Nanobody binders were modelled against a DUF2383 domain-containing protein from Burkholderiales, with residues numbered sequentially along each chain.

Target sequence: MLQHREIKKRFARIEREIEEAEIGCRSDATLPQQLKDCVMRWKRNSDEMKSLLDTENFARVAEYVDNMEQIGEQAETALRANVGVDDNLRRSVVHAHSELSYLKKKLH

Starting nanobody, the first template: QVQLVETGGGLVQPGGSLRLSCTASGFTSDISLLTWYRQAPGKQRELVAVILLLLNLTNYTDSVRGRFTISRDNTKNMVYLQMNSLKPEDTAVYYCNVNRRSSWGQGTQVTVSS

The two are predicted to dock like this:
């Protein structure tokens, strides 16, 4: 069973990567809309999950992680279709999705 | 551009009640998170209550659970905080927020004192 401290630690990393991806999306108007939509949906799920974790409420964390992991799959599909995406943005997306995949595995 | 206006604060005795209102204008249809925060003098702003629209949940910080109720009126773009059984430690400036935006309204003062 994954400890609550570990969930919070890993989520903090995911949160930082999503913020970096959001910055990248604002910086480049030529990015695919699919990728921008994924990052926006990630941010919304992340904000809701953070509000639960800030009150030590872990009851629905797996649902948010499942949603965000699925969004990560869609984001990586968008990256594969667009070779011109900035390397920093690509790394942020891949790193966030990797952490979400780990959490999803550990929470089920 | 989102504009946030908090109202409904005031002076109340311990055990009393207040209802705070938040009017949000200029927002898009992409709202997922509606929040009340509070800040007491010399302290950091803290989350009080939240509506989590993606999973249709409400959540509260422990010190107000059972006493405060957050609600929304979609038809008027209004968010409310019903505060019952008020205690002196609830004294603070209360703020609403949408989607954890960095911009804040002026807030509304709640003072619980005999």

Structures and binding effects alike were computed, by scoring interfaces that a model had generated; nothing was measured.

## Mutant 1: isoleucine in place of Leu54

The change sat in CDR2 of the nanobody, and its predicted effect was positive. Leu54 had lain against the target's Arg44, Asn45 and Glu48, while its backbone hydrogen-bonded to Glu48. Ile54 kept all of these contacts, so they do not explain the gain; a better fit of the branched side chain is one possibility. Ile54 entered the template.

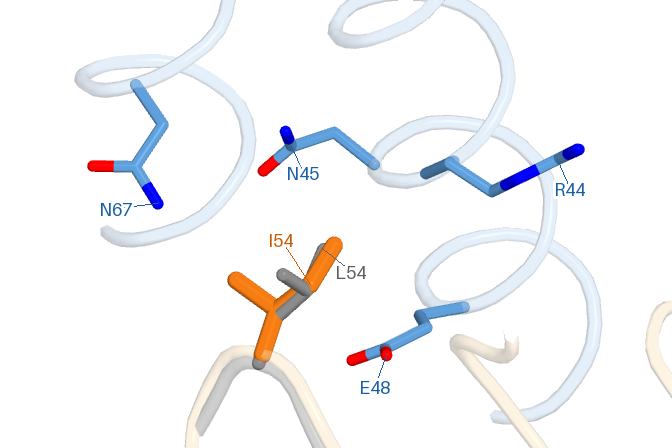
The change from Leu54 (gray) to isoleucine (orange) in the binder, near target residues Arg44, Asn45, Glu48 and Asn67 (blue). Only one of the repeated predictions is pictured each time, with dashes for its possible hydrogen bonds; the text follows the consensus of the predictions, so the two can differ.

## Mutant 2: glutamate in place of Leu53, leucine in place of Ile54

This pair of CDR2 changes was predicted to leave binding about the same, and the template stayed as it was. Residue 53 met the target's Glu48 through its backbone before and after, so the new side chain made no listed contact. Leu54 held its predecessor's contacts and added Tyr64, while the binder's Arg100 gained a salt bridge with target Asp47. These apparent gains brought no clear benefit, and the contacts do not say why.

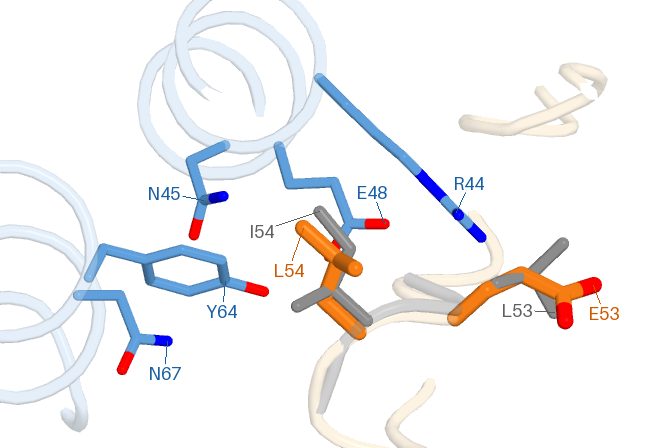
Glutamate at binder position 53 and leucine at 54, near target residues Arg44, Asn45, Glu48, Tyr64 and Asn67.

## Mutant 3: phenylalanine in place of Leu33

The modelled interface deteriorated greatly with this CDR1 change, which was dropped. Phe33 still rested on the target's Asp47 and Glu48, as Leu33 had. Elsewhere, however, the binder's Asn59 lost its packing against target Leu52, and Arg100 lost its packing against Asp47. The larger aromatic ring may have disturbed its surroundings.

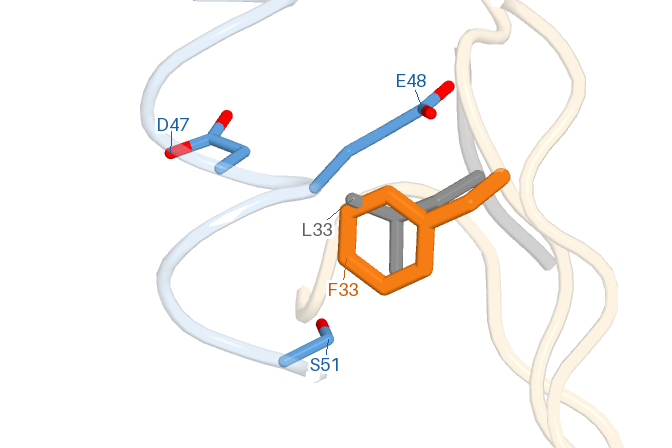
Phenylalanine in place of binder Leu33, near target residues Asp47, Glu48 and Ser51.

## Mutant 4: glycine in place of Ser32 and of Leu33

Together, these CDR1 changes were predicted to impair binding severely, so the template was kept. Ser32 had packed against the target's Arg44, and Leu33 against Asp47 and Glu48; each glycine made only slight contact with Glu48. The binder's Ile54 gained contact with target Tyr64, but Asn59 and Arg100 lost packing. The likely cause is the loss of side-chain surface, though the pair cannot show which glycine mattered more.

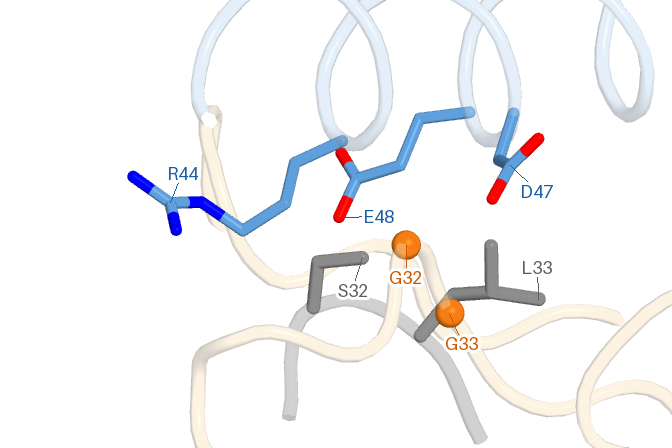
Glycines at binder positions 32 and 33, near target residues Arg44, Asp47 and Glu48.

## Mutant 5: valine in place of Leu52, tyrosine in place of Arg100

This mutant ranked far lower in the predictions, and neither change was kept. In CDR2, Leu52 had packed against the target's Glu48 and Leu52. In CDR3, Arg100 had lain against Asp47 and Lys50 and formed a salt bridge with Asp54. The model gave no reliable placement for the mutant, so its contacts cannot be read. Tyrosine does lack arginine's positive charge, which may have counted on this acidic patch.

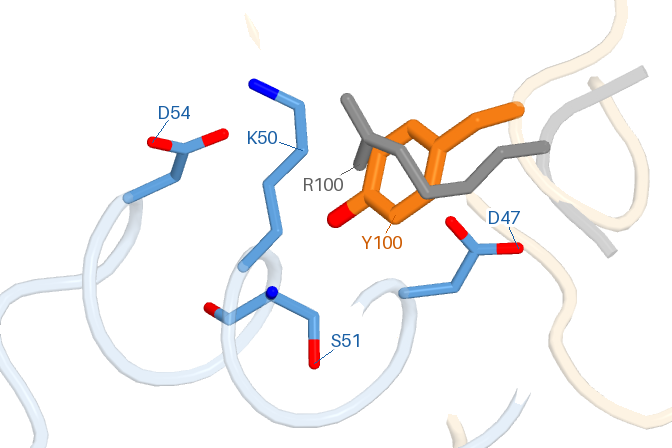
Tyrosine in place of binder Arg100, near target residues Asp47, Lys50, Ser51 and Asp54.

## Mutant 6: leucine in place of Ile54, glutamine in place of Leu55

The predicted effect of these CDR2 changes was negative, and the template was retained. Leu54 lost the steady contacts that Ile54 had made with the target's Arg44, Asn45 and Glu48. Gln55 gave up Leu55's packing on Glu63 and Tyr64 for a hydrogen bond to Glu48. The binder's Arg100 gained salt bridges with Glu15 and Asp47, yet Leu53 and Asn59 lost contacts. Lost greasy packing may have outweighed the new polar links, but the two changes were not separated.

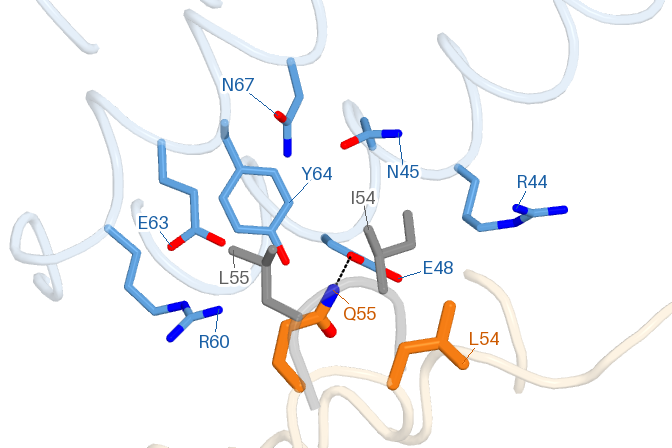
Leucine at binder position 54 and glutamine at 55, near target residues Arg44, Asn45, Glu48, Arg60, Glu63, Tyr64 and Asn67.

## Mutant 7: phenylalanine in place of Ile31

This CDR1 change was predicted to diminish binding, and the template did not change. Neither Ile31 nor Phe31 made steady contact with the target, so the interface offers no explanation.

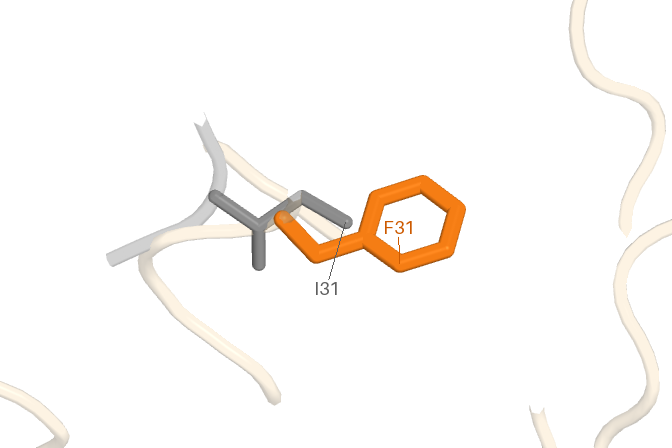
Phenylalanine in place of binder Ile31, with no target residue close enough to be drawn.

## Mutant 8: alanine in place of Arg101

No real difference in binding was predicted for this CDR3 change, and the template stood. Position 101 had no steady target contact before or after, which fits the neutral result.

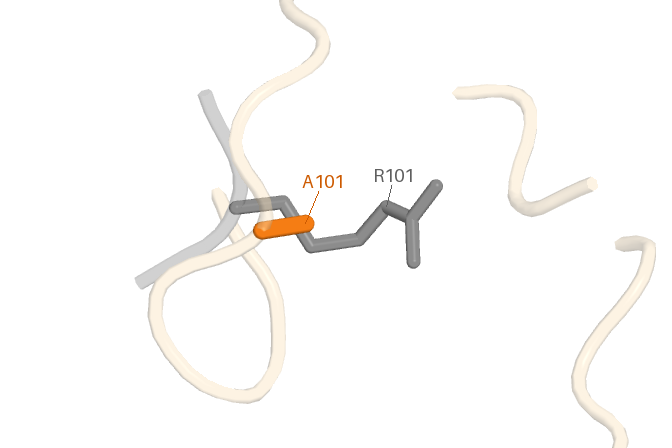
Alanine in place of binder Arg101, with no target residue close enough to be drawn.

## Mutant 9: leucine in place of Ser32, serine in place of Leu52

The predicted effect of this CDR1 and CDR2 pair was strongly negative, and the template was kept. Ser32 had touched the target's Arg44, while Leu52 had packed against Glu48 and Leu52. The mutant had no dependable modelled pose. Replacing a greasy side chain with small, polar serine beside target Leu52 may have hurt, but the effect of Leu32 was not isolated.

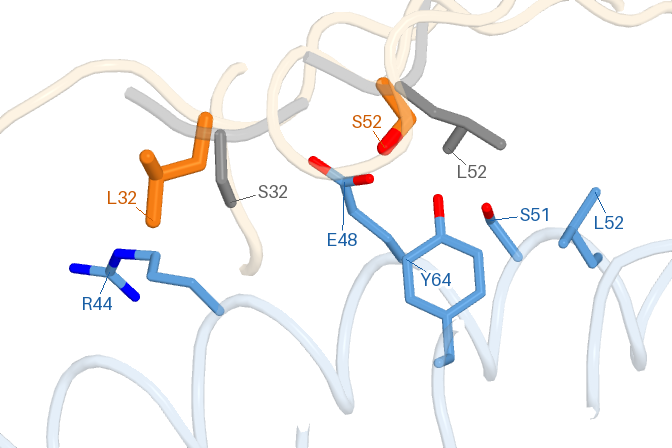
Leucine at binder position 32 and serine at 52, laid onto the template's pose near target residues Arg44, Glu48, Ser51, Leu52 and Tyr64.

## Mutant 10: tyrosine in place of Leu53

With this CDR2 change, the mutant ranked level with the template, which was not replaced. Tyr53 kept the backbone hydrogen bond to the target's Glu48. Other binder residues gained contacts: Ile54 with Tyr64, Leu55 with Arg60, and Arg100 with Asp47 through a salt bridge. Position 53 apparently tolerated a large aromatic side chain, as its main link ran through the backbone.

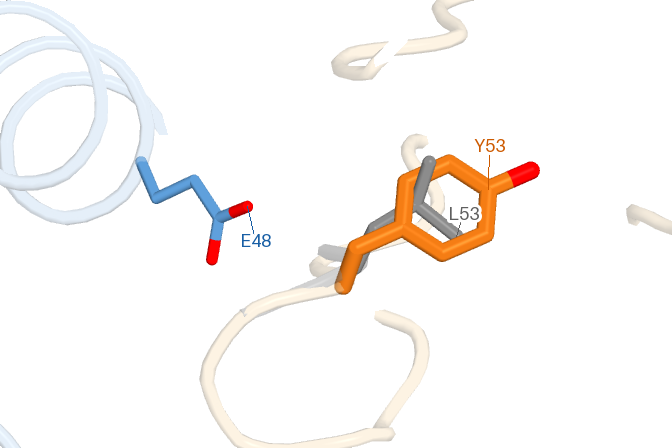
Tyrosine in place of binder Leu53, near target residue Glu48.

## Mutant 11: glutamate in place of Ile54

This single CDR2 change was predicted to impair binding severely, and it was discarded. Ile54 had packed against the target's Arg44, Asn45 and Glu48; no trustworthy pose emerged for Glu54. A negative charge placed near Glu48 would be expected to meet repulsion, despite Arg44 nearby.

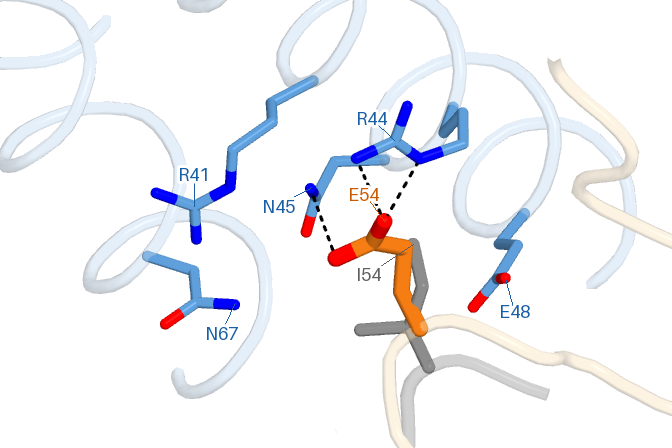
Glutamate in place of binder Ile54, near target residues Arg41, Arg44, Asn45, Glu48 and Asn67.

## Mutant 12: glutamine in place of Leu55, aspartate in place of Asn59

The modelled interface deteriorated greatly with this CDR2 pair, leaving the template in place. Leu55 had packed against the target's Glu63 and Tyr64. Asn59 had lain against Leu52 and hydrogen-bonded to Thr55 and Asn57. The mutant's pose was too uncertain to trace either set of contacts. Both changes put polarity or charge where the template had a fitting partner, but their shares of the loss are unknown.

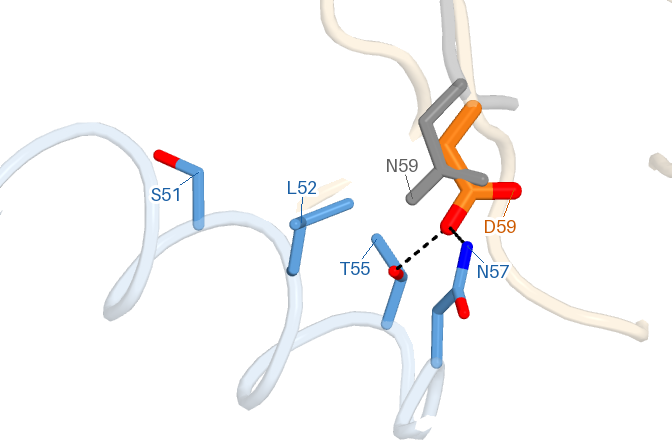
Aspartate in place of binder Asn59, near target residues Ser51, Leu52, Thr55 and Asn57.

## Mutant 13: histidine in place of Ser32, asparagine in place of Arg100

This pair, from CDR1 and CDR3, ranked lower in the predictions and was not adopted. His32 kept contact with the target's Arg44 and added a hydrogen bond to Asp47. Asn100, by contrast, made only slight contact with Asp47, where Arg100 had packed against Asp47 and Lys50 and paired with Asp54. The lost salt bridge is a plausible cause, though not an isolated one.

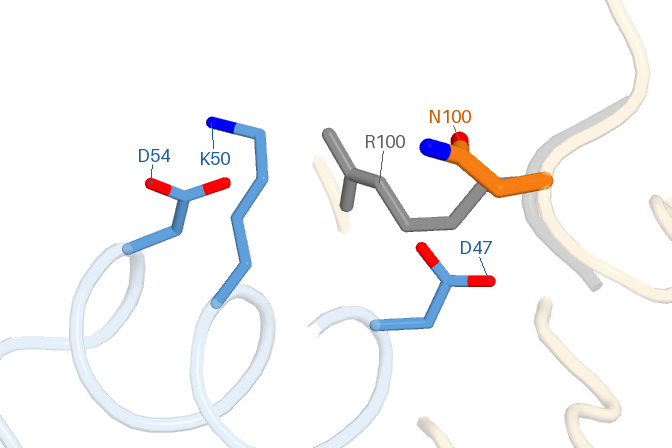
Asparagine in place of binder Arg100, near target residues Asp47, Lys50 and Asp54.

## Mutant 14: aspartate in place of Leu53, alanine in place of Arg101

Together, these changes were predicted to improve binding, and both joined the template. Asp53 kept the backbone hydrogen bond to the target's Glu48, even though its like charge lay close by. Ala101 still touched nothing steadily. Elsewhere, Ile54 gained contact with Tyr64 and Arg100 a salt bridge with Asp47, while Ser32 lost its contact with Arg44. Since alanine at 101 had been neutral alone, Asp53 probably mattered more, though it was not tested singly.

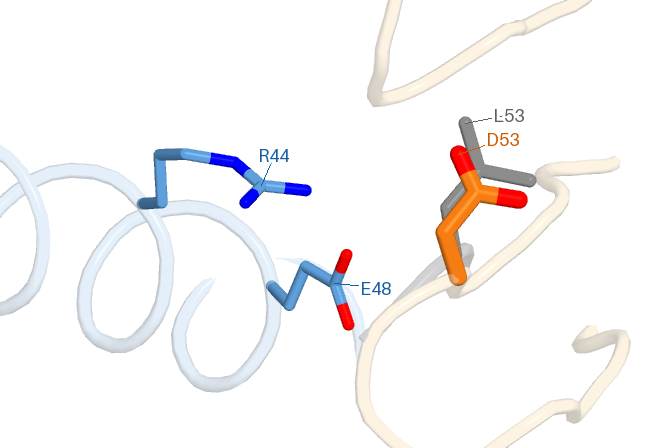
Aspartate in place of binder Leu53, near target residues Arg44 and Glu48.

## Mutant 15: threonine in place of Ile54, phenylalanine in place of Arg100

The predicted effect was strongly negative, and the template remained. Thr54 kept contact with the target's Tyr64 and hydrogen-bonded to Glu48, but lost the packing on Arg44, Asn45 and Glu48. Phe100 still lay against Asp47, without arginine's salt bridge. Lost greasy surface and lost charge are both likely contributors, and the pair does not separate them.

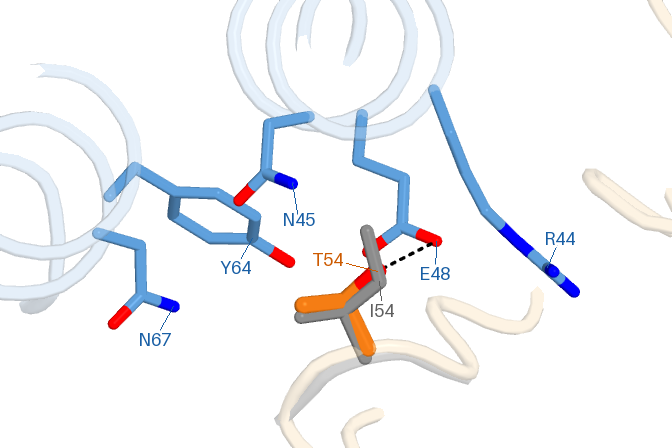
Threonine in place of binder Ile54, near target residues Arg44, Asn45, Glu48, Tyr64 and Asn67.

## Mutant 16: phenylalanine in place of Ile31, methionine in place of Leu57

This combination was predicted to boost binding, and both changes entered the template. Phe31 in CDR1 again made no steady target contact. Met57 in CDR2 packed against the target's Arg60, as Leu57 had. The binder's Leu47 gained packing on Ser51, and Leu55 on Arg60. Phenylalanine at 31 had looked unfavorable alone in an earlier template, so Met57 may have supplied the benefit, but that remains unproven.

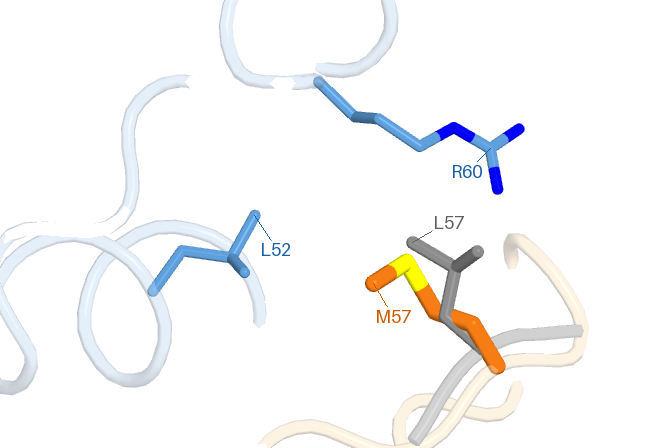
Methionine in place of binder Leu57, near target residues Leu52 and Arg60.

## Mutant 17: histidine in place of Leu52, tyrosine in place of Asp53

These CDR2 changes were predicted to diminish binding greatly, and the template was kept. Leu52 had packed against the target's Glu48 and Leu52, and the backbone of Asp53 had bonded to Glu48. No reliable pose was obtained. Tyrosine at 53 had been neutral in an earlier template, so polar histidine at 52 is the likelier culprit.

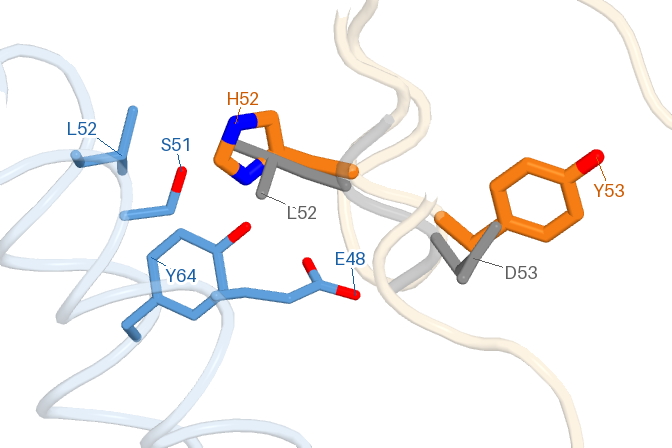
Histidine at binder position 52 and tyrosine at 53, near target residues Glu48, Ser51, Leu52 and Tyr64.

## Mutant 18: tyrosine in place of Leu33 and of Arg100

The mutant ranked far lower in the predictions, so neither tyrosine was kept. Tyr33 in CDR1 packed only against the target's Glu48, losing Leu33's contact with Asp47. Tyr100 in CDR3 still touched Asp47 but could not replace arginine's salt bridge. The binder's Val50 also lost its packing on Ser51. The missing positive charge may explain part of the drop.

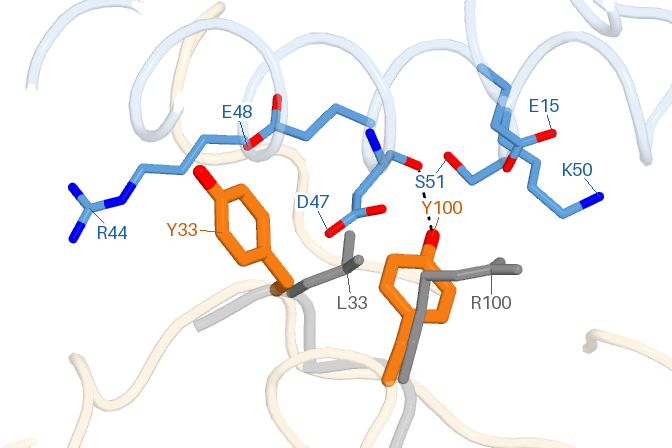
Tyrosines at binder positions 33 and 100, near target residues Glu15, Arg44, Asp47, Glu48, Lys50 and Ser51.

## Mutant 19: valine in place of Ile54, isoleucine in place of Arg100

The modelled interface deteriorated greatly, and the template survived unchanged. Val54 preserved every listed contact of Ile54, with the target's Arg44, Asn45, Glu48 and Tyr64. Ile100 had no steady contact, whereas Arg100 had packed against Asp47 and formed a salt bridge with it. Asp53 gained a salt bridge with Arg44, but Leu47 lost Ser51. Losing the charged partner of Asp47 is the more visible damage, though valine's share is unknown.

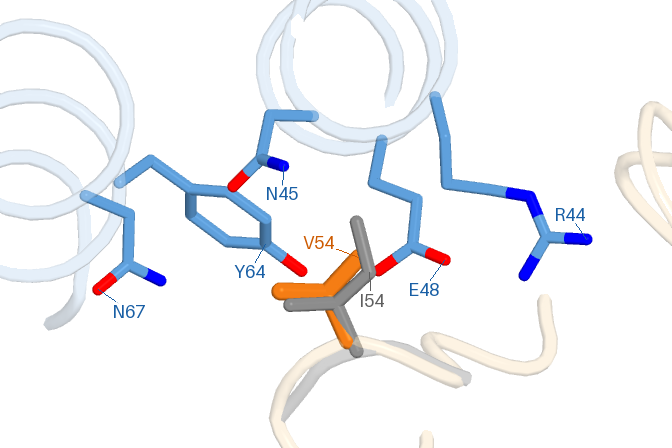
Valine in place of binder Ile54, near target residues Arg44, Asn45, Glu48 and Tyr64, with Asn67 also drawn.

## What this target wants from a binder

The best design overall was the template that came out of mutant 16, predicted to bind far better than the starting nanobody. It carried Phe31, Asp53, Ile54, Met57 and Ala101.

Final sequence: QVQLVETGGGLVQPGGSLRLSCTASGFTSDFSLLTWYRQAPGKQRELVAVILDILNMTNYTDSVRGRFTISRDNTKNMVYLQMNSLKPEDTAVYYCNVNRASSWGQGTQVTVSS

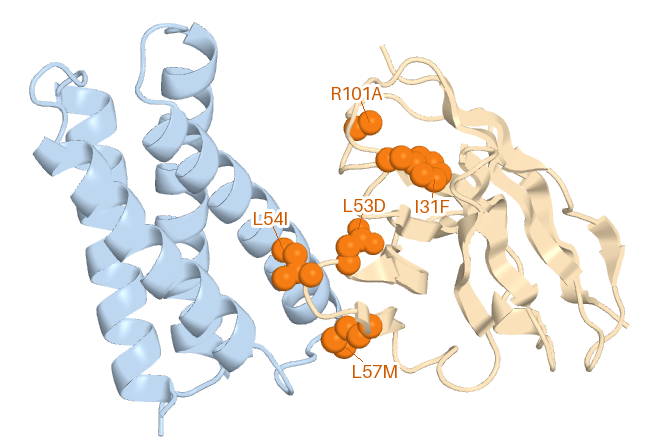
The whole final complex, with the target in pale blue, the nanobody in pale orange and the side chains that differ from the start as orange spheres.

The predictions favored a greasy CDR2 surface against the target's helices. Position 54 wanted a greasy, well-fitted side chain over Arg44, Asn45 and Glu48: isoleucine ranked above leucine in the direct comparison, and glutamate alone was very harmful. Leucine at 52, facing target Leu52, was never bettered; valine, serine and histidine all appeared in failing pairs. Leucine at 55 and asparagine at 59 also seem worth keeping, although their replacements were tested only in combination.

In CDR1, leucine at 33 suited the space beside Asp47 and Glu48. Phenylalanine alone was much worse, and glycine and tyrosine failed in pairs. In CDR3, arginine at 100 gave the acidic residues, especially Asp47, a positive partner. Every replacement there came in a losing pair, so the case for it is consistent but not isolated.

Position 53 was more forgiving because its backbone made the steady contact; aspartate belonged to an improving pair. Methionine at 57 looked promising on the same terms. Position 101 tolerated alanine, and the value of phenylalanine at 31 stayed unclear. On these predictions, the things to avoid are negative charge at 54, bulky rings at 33 and the loss of positive charge at 100.